# A nanobody against a NIPSNAP protein

The target was a NIPSNAP protein from Pseudomonadota, or possibly one domain of it: MYVERCTYHCLPDRLPALLDRFRNDTLRLFEKHDFRPLGFFVTEFGQNRPELVYLLAWDSLDQRMAAWQAFRADPEWTVARKKSEEDGFLVDAMSNDILIPTDFSPIR

The starting nanobody, numbered sequentially rather than by an antibody scheme, was: QVQLVESGGGLVQPRGSLRLSCAASGFTPFINKISWYRQAPGKEREMVSTIGMLAGTTNYSDSVKGRFTISRDNAKNTVYLHMNSLKPEDTAVYYCNARTFSENPWGQGTQVTVSS

Computed backbone of the complex, before any changes:
């Protein structure tokens, strides 16, 4: 199993709009495209606030590639992204890391 | 680790209704999807309905569409299958199945019998 850590560094005051896009559109689209979220978090303390972090489970990197390609190609996603950014961009920087759980991890 | 227990099966007359329950328990219940399957005697197990646990997205097989409704209660970790307008061909053992990040456990099943 792989775990993808996705990190969105939000522009000032834009975290509520980013979270609304997740609530209203992104979570449904994740379900539509068979994403397996493990959790969604905001950074409470840290230099990179405001920030959204979420974790995705994958069986393989090929599965991950196919799922993200289908998600990005979905017209519903294109509409949702454009609507959420009508008043400007939400995110300053984003990163993703592919993690392998340790044998002592509860998630493995 | 995730355990599923079905309940609510029984004997019912044609055009009657039943509500099945699938209760999930266990350590770290990161359940992404819960599905109902059924298996009639001499037949292969078939998908009936699914529900996503994140946004509540539902799907139905053509044979039950319009008659069955799947719903969830996240506070109780329970998924319901509301079966209406039951027919003798709905007679089967009904199983719930979960998709988690690491496993796909099955319940033990509950018998539904629609008298002819």
């Amino acid at each position: 199993m792989y775990v993808e850590r996705c990190t969105y560094h939000c522009l000032p005051d834009r975290l509520p709009a980013l979270l609304d896009r997740f609530r209203n559109d992104t979570l449904r689209l994740f379900e539509k495209h068979d994403f397996r979220p493990l959790g969604f978090f905001v950074t409470e303390f840290g230099q990179n606030r405001p920030e959204l972090v979420y974790l995705l489970a994958w069986d393989s990197l090929d599965q991950r590639m196919a799922a993200w390609q289908a998600f990005r190609a979905d017209p519903e996603w294109t509409v949702a992204r454009k609507k959420s950014e009508e008043d400007g961009f939400l995110v300053d920087a984003m990163s993703n890391d592919i993690l392998i759980p340790t044998d002592f991890s509860p998630i493995r | 680790q995730v355990q599923l227990v079905e309940s609510g099966g029984g004997l019912v007359q044609p055009r009657g209704s039943l509500r099945l329950s699938c209760a999930a328990s266990g350590f770290t219940p990161f359940i992404n999807k819960i599905s109902w399957y059924r298996q009639a005697p001499g037949k292969e197990r078939e998908m009936v309905s699914t529900i996503g646990m994140l946004a509540g997205t539902t799907n139905y097989s053509d044979s039950v569409k319009g008659r069955f409704t799947i719903s969830r209660d996240n506070a109780k970790n329970t998924v319901y299958l509301h079966m209406n307008s039951l027919k003798p061909e709905d007679t089967a053992v009904y199983y719930c199945n979960a998709r988690t990040f690491s496993e796909n456990p099955w319940g033990q099943g509950t018998q539904v019998t629609v008298s002819s």

All structures and outcomes below were computed, with each design judged at its predicted interface, and none was measured.

## The CDR2 and CDR3 loops

The first variant, M to L at position 53 in CDR2, seemed in the prediction to leave affinity intact. M53 had only grazed the target's E31, while L53 formed a backbone hydrogen bond to it. Such a bond needs no particular side chain, and the starting design remained the running best.

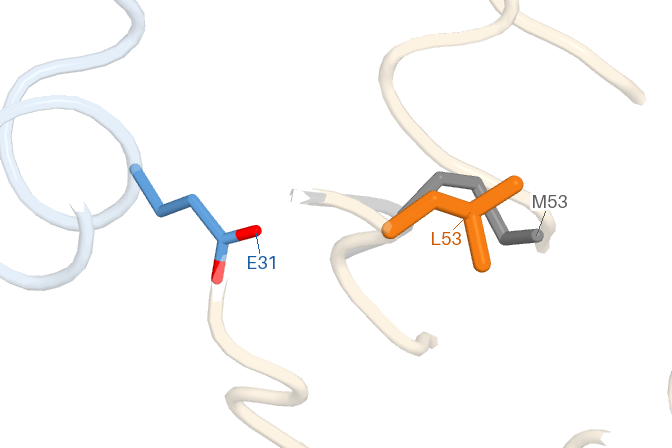
M to L at position 53 beside the target's E31, with the old side chain in gray, the new one in orange and target residues in blue. Here and below, any dashes link polar atoms that lie close in one sampled model; some don't hold up in repeat predictions, and the text doesn't count them.

Predicted affinity after T to R at position 100 and F to M at position 101, both in CDR3, stood level with that of the running best. T100 had brushed the target's R36, and R100 found no lasting partner. F101 had rested on the target's M1, L38 and I107, whereas M101 kept only I107 and the backbone hydrogen bond to R36. The binder's R99 gained a salt bridge to the target's D34. Neither mutation was kept.

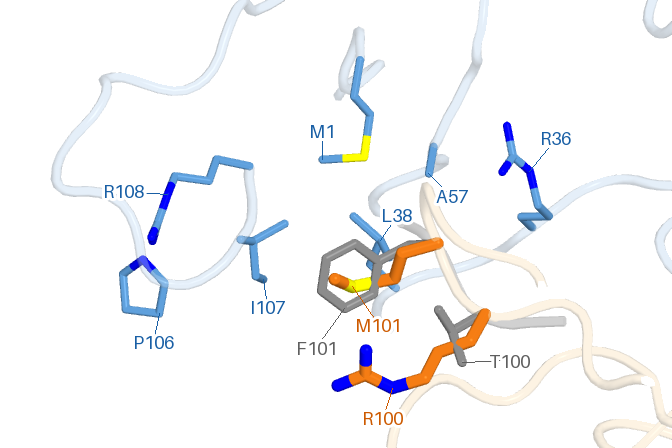
T to R at position 100 and F to M at position 101, with target residues including M1, R36, L38 and I107.

## CDR1 and CDR2 on the target's loop and helix

N to Y at position 32 in CDR1 was classed as affinity-enhancing in the prediction. N32 had lain against the target's R36 alone. Y32 also covered the target's P37 and hydrogen-bonded to its backbone. Tyrosine probably suited this loop because it offers a flat ring for arginine and proline to lie against, as well as a hydroxyl. In CDR2, M53 gained a backbone bond to the target's E31, although A55 and T57 lost some packing. This variant became the running best.

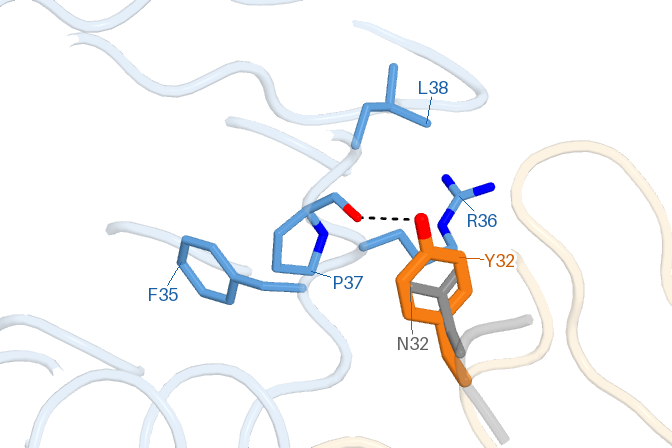
N to Y at position 32, with the target's F35, R36, P37 and L38.

Relative to the running best, T to I at position 57 in CDR2 was predicted to bind better. T57 had hydrogen-bonded to the target's E31 through both backbone and side chain. I57 kept the backbone bond and settled against the target's R28, E31 and K32, while the binder's A55 regained its packing on E31. These helix residues have charged tips but hydrocarbon stems, and covering the stems was plausibly worth more than the threonine hydroxyl. I57 was carried forward with Y32.

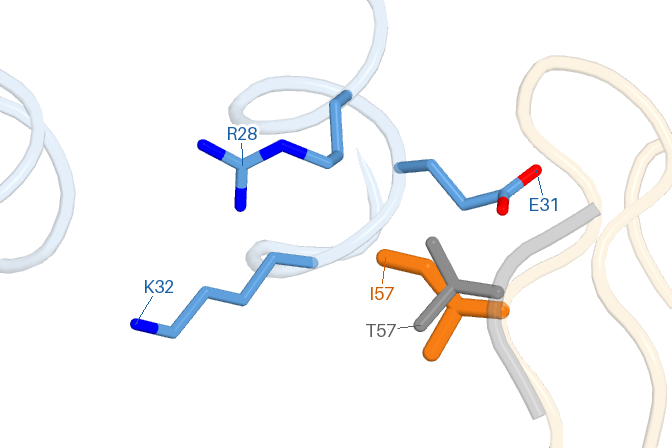
T to I at position 57, with the target's R28, E31 and K32.

A to G at position 55 in CDR2 seemed to diminish predicted affinity sharply. The methyl group of A55 had fitted against the target's R28 and E31, and glycine retained only the backbone bond to E31. Removing the methyl probably left a gap and may also have made the loop more flexible. A55 stayed.

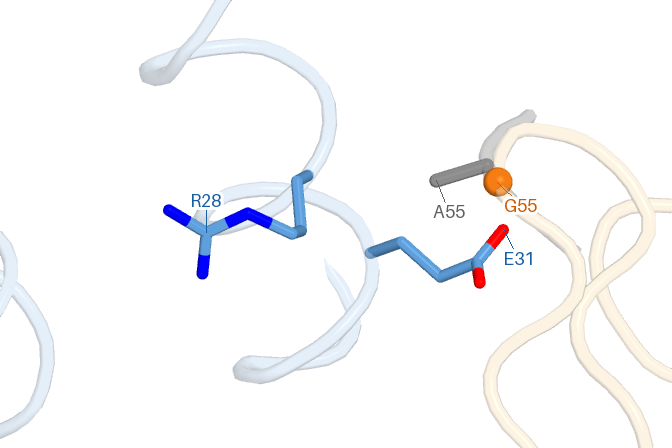
A to G at position 55, with the target's R28 and E31.

## Around the target's R36 and L38

Computed affinity after F to S at position 101 stood level with that of the running best. Serine gave up the ring's contacts with the target's M1, L38 and I107, and the binder's F30 came away from L38. The backbone bond to the target's R36 survived. Despite its many neighbours, the ring apparently contributed little on balance. The running best kept F101.

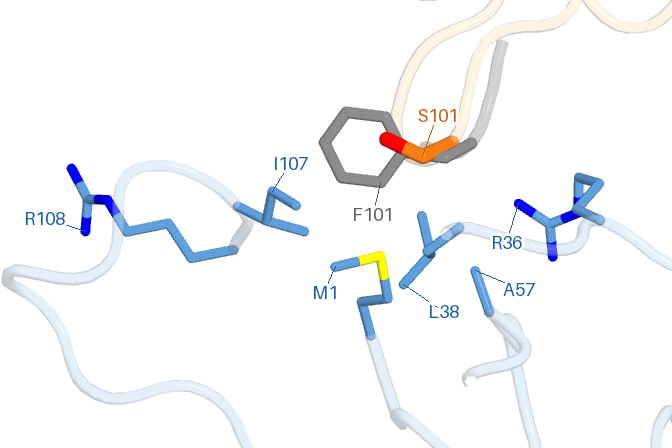
F to S at position 101, with target residues including M1, R36, L38 and I107.

The reversion Y to N at position 32 was predicted to be strongly affinity-reducing. Asparagine still touched the target's R36 but lost both the packing on P37 and the bond to its backbone. The salt bridges also shifted: the binder's K33 released the target's D34, and the binder's R99 moved from the target's D59 to D34. The result supported a role for tyrosine's reach, and Y32 was retained.

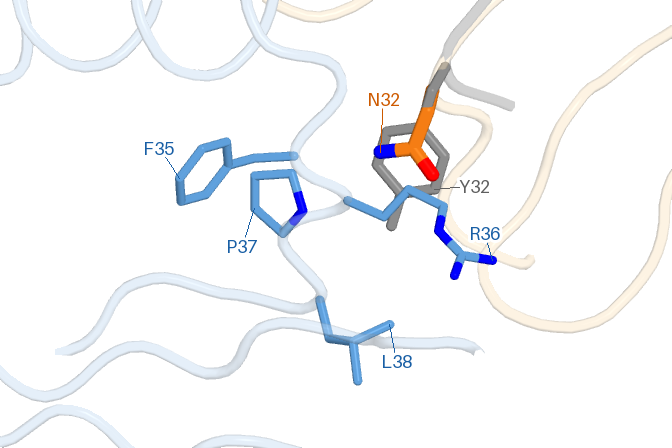
Y to N at position 32, with the target's F35, R36, P37 and L38.

Relative to the running best, F to S at position 30 in CDR1 was expected to bind far worse. F30 had leaned on L38 in a target strand, while serine made no steady contact. The binder's Y32 also lost its hold on the target's P37, and R99 its packing on the target's R36. Since the contact between F30 and L38 had vanished earlier without penalty, the ring may have mattered mainly by positioning its neighbours. F30 stayed.

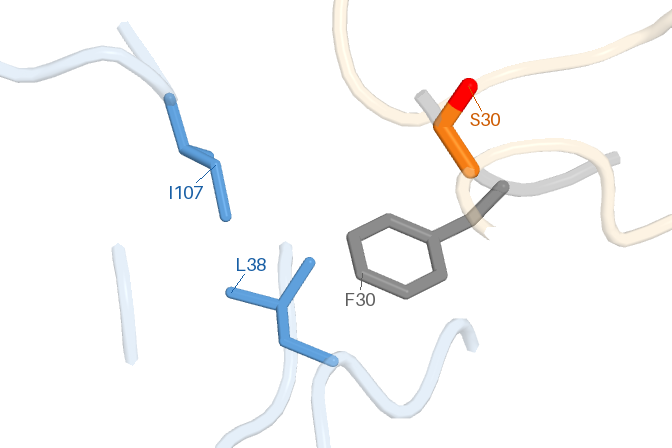
F to S at position 30, with the target's L38 and I107.

F to Q at position 101 seemed to leave modelled affinity unchanged. Glutamine kept contact with the target's M1 and L38 and the backbone bond to R36, but did not reach I107. The binder's F30 again parted from L38. Position 101 thus accepted polar side chains of different lengths, which suggested that its backbone was the useful part. The mutation was not adopted.

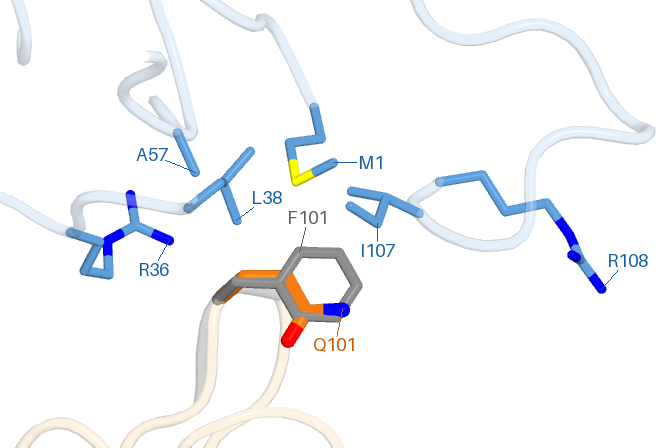
F to Q at position 101, with target residues including M1, R36, L38 and I107.

## CDR2 along the target's helix

Predicted affinity after I to V at position 57 stood far below that of the running best. Valine, one carbon smaller, kept the backbone bond to the target's E31 and the packing on R28 and E31, but fell short of K32. The binder's L54 also shifted from the target's E31 and P37 to L27. Hydrophobic character alone was apparently insufficient without the length to span the helix surface. I57 was retained.

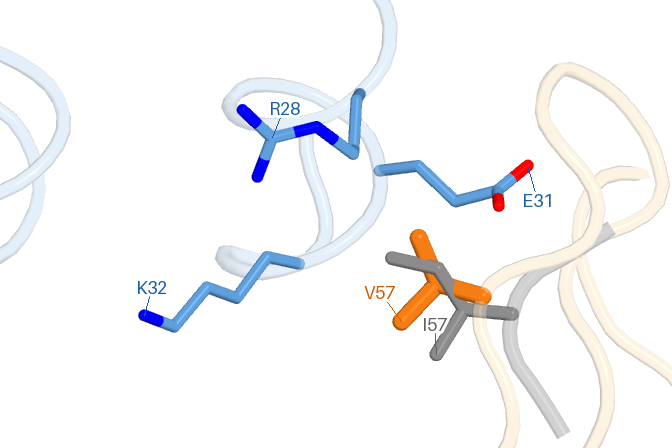
I to V at position 57, with the target's R28, E31 and K32.

I to H at position 57 was classed as strongly affinity-reducing in the prediction. Histidine kept the backbone bond to the target's E31 and touched E31 and K32, but missed R28. In the binder, L54 traded the target's P37 for L27, and F30 lost the target's L38. Reaching K32 was therefore not enough. A flat, polar ring probably fitted the hydrocarbon stems less well than an aliphatic chain, and I57 again stayed.

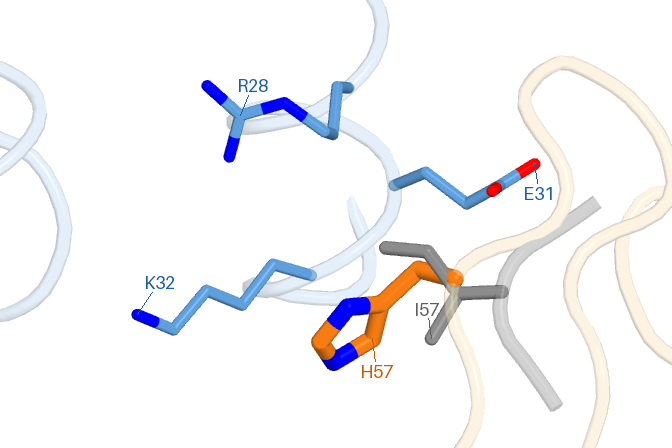
I to H at position 57, with the target's R28, E31 and K32.

Relative to the running best, L to K at position 54 in CDR2 was predicted to bind about the same. Lysine lost leucine's packing on the target's E31 and P37 and kept the backbone bond to E31, forming no salt bridge despite the opposite charge. The binder's T100 gained a backbone bond to the target's R36, while I57 lost contact with the target's R28. Both pieces of packing seemed dispensable or compensated. The running best was unchanged.

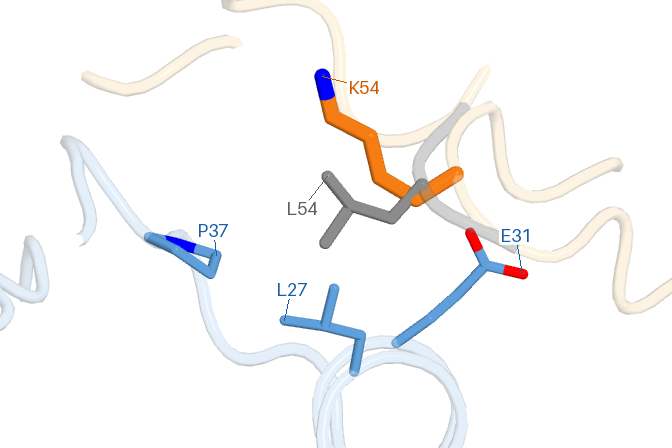
L to K at position 54, with the target's L27, E31 and P37.

G to V at position 52 in CDR2 seemed to diminish predicted affinity greatly. G52 had made only glancing contact with the target's E31, and the valine variant could not be placed on the target with confidence, so its contacts offered no explanation. A branched side chain may have crowded the loop around E31 or prevented a backbone shape that glycine allows. G52 was kept.

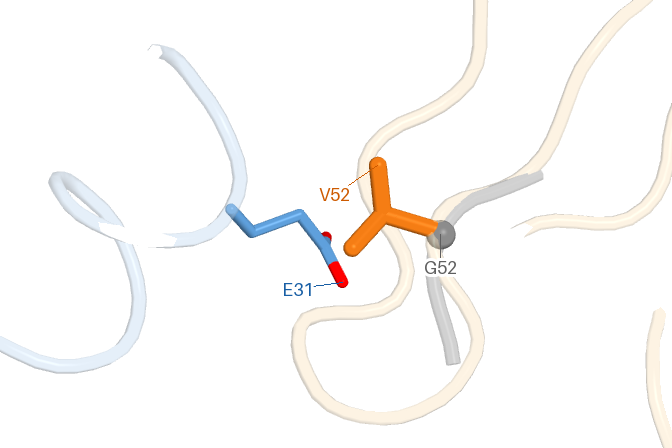
G to V at position 52 near the target's E31, with the variant laid onto the earlier design's pose.

## The three loops and their margins

Computed affinity after L to Y at position 54 and F to A at position 101 stood above that of the running best. Where leucine had touched the target's E31 and P37, Y54 lay on L27 and R28, keeping the backbone bond to E31. A101 shed the contacts with the target's M1, L38 and I107 but kept the backbone bond to R36. The binder's A55 lost packing on E31, and I57 on R28. A ring could suit the helix's leucine and arginine, and position 101 had been tolerant, but neither mutation was tested alone, so the gain belonged to the pair. Both entered the running best.

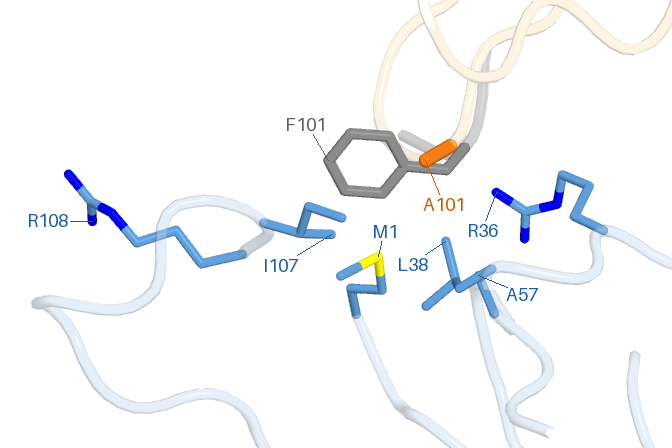
F to A at position 101, with target residues including M1, R36, L38 and I107.

Y to V at position 32 was predicted to be strongly affinity-reducing. Like asparagine, valine touched the target's R36 but neither covered P37 nor bonded to its backbone. A small polar residue and a small nonpolar one had now lost the same contacts, which pointed to tyrosine's length, ring and hydroxyl without separating their roles. Y32 stayed.

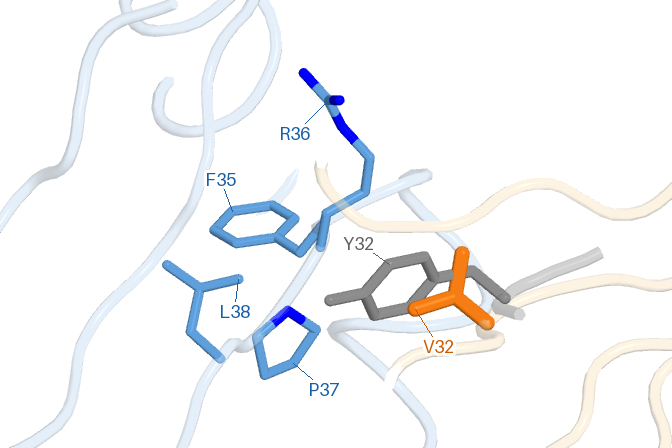
Y to V at position 32, with the target's F35, R36, P37 and L38.

Relative to the running best, N to S at position 104 in CDR3 was expected to bind about equally well. Neither residue held a steady contact with the target. The binder's F30 lost its packing on the target's L38 and I107, again with no evident cost while the ring itself remained. The mutation was not kept.

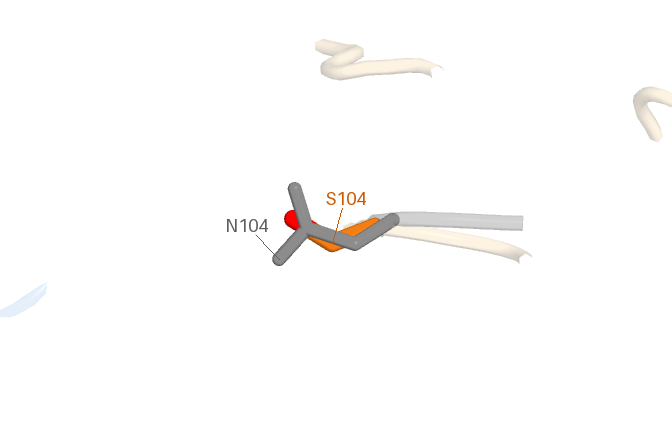
N to S at position 104, with no target residue close enough to be drawn.

P to R at position 29 in CDR1 seemed to leave predicted affinity intact. Neither proline nor arginine engaged the target consistently, so the added charge apparently found no partner and the loop could do without proline's rigidity. The running best kept P29.

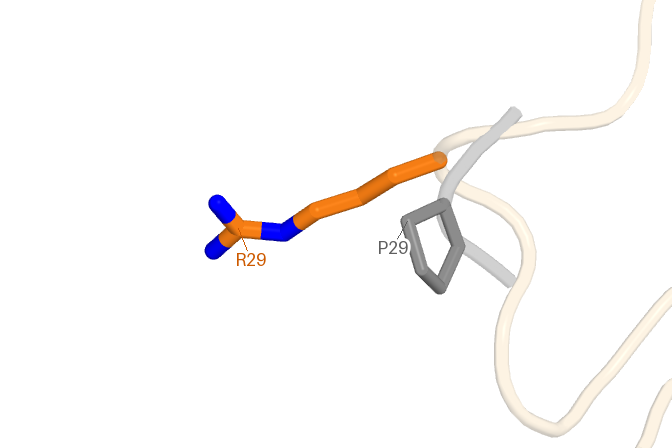
P to R at position 29, with no target residue close enough to be drawn.

Modelled affinity after I to L at position 57 stood level with that of the running best. In this background I57 touched the target's E31 and K32. Leucine kept those contacts and the backbone bond to E31, and also reached R28. An aliphatic side chain of the same size apparently served equally well despite its different branching. I57 was left in place.

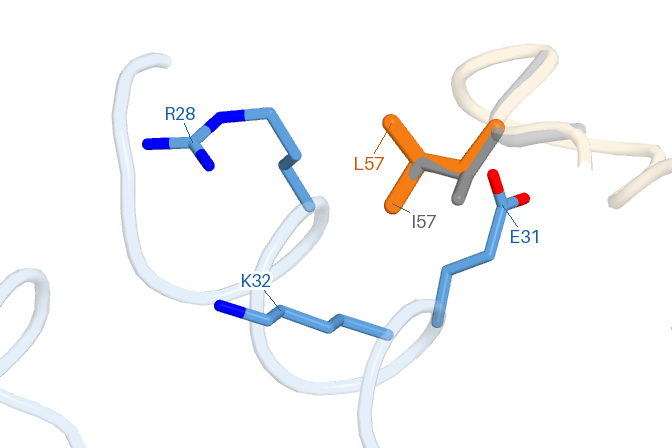
I to L at position 57, with the target's R28, E31 and K32.

## The interface as a whole

The best design overall carried N to Y at position 32, L to Y at position 54, T to I at position 57 and F to A at position 101. It was predicted to bind far better than the starting nanobody, with a confidently modelled interface.

Its sequence was: QVQLVESGGGLVQPRGSLRLSCAASGFTPFIYKISWYRQAPGKEREMVSTIGMYAGITNYSDSVKGRFTISRDNAKNTVYLHMNSLKPEDTAVYYCNARTASENPWGQGTQVTVSS

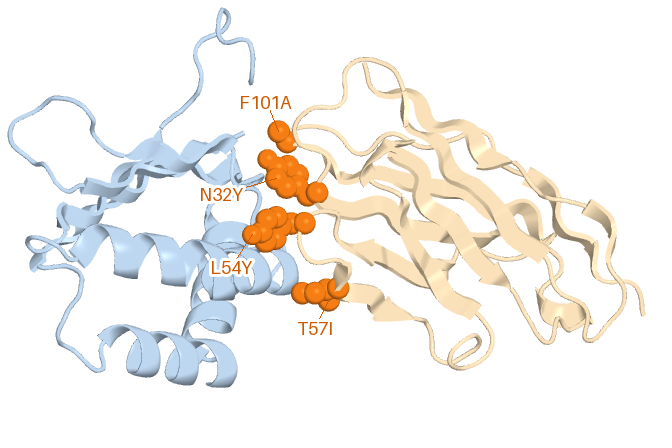
The whole final complex, with the target in pale blue, the binder in pale orange and the side chains that differ from the start as orange spheres.

On the target's helix, the predictions favored a CDR2 whose backbone, from positions 53 to 57, hydrogen-bonded to E31 while its side chains covered the surrounding hydrocarbon surface. That meant glycine at position 52, alanine at 55 and isoleucine or leucine at 57. Tyrosine at 54, lying on the target's L27 and R28, was favored in combination with alanine at 101.

On the target's loop and strand, they favored tyrosine at binder position 32, spanning R36 and P37, and phenylalanine at 30, beside L38. The binder's K33 and R99 formed salt bridges to the target's D34 and D59, though neither was mutated to test its worth. Position 101 kept its backbone bond to the target's R36 with every side chain tried, and the single substitutions at 29, 53 and 104 made little difference.

The changes to avoid, by these predictions, were small side chains at binder positions 30 and 32, valine at 52, glycine at 55, and valine or histidine at 57.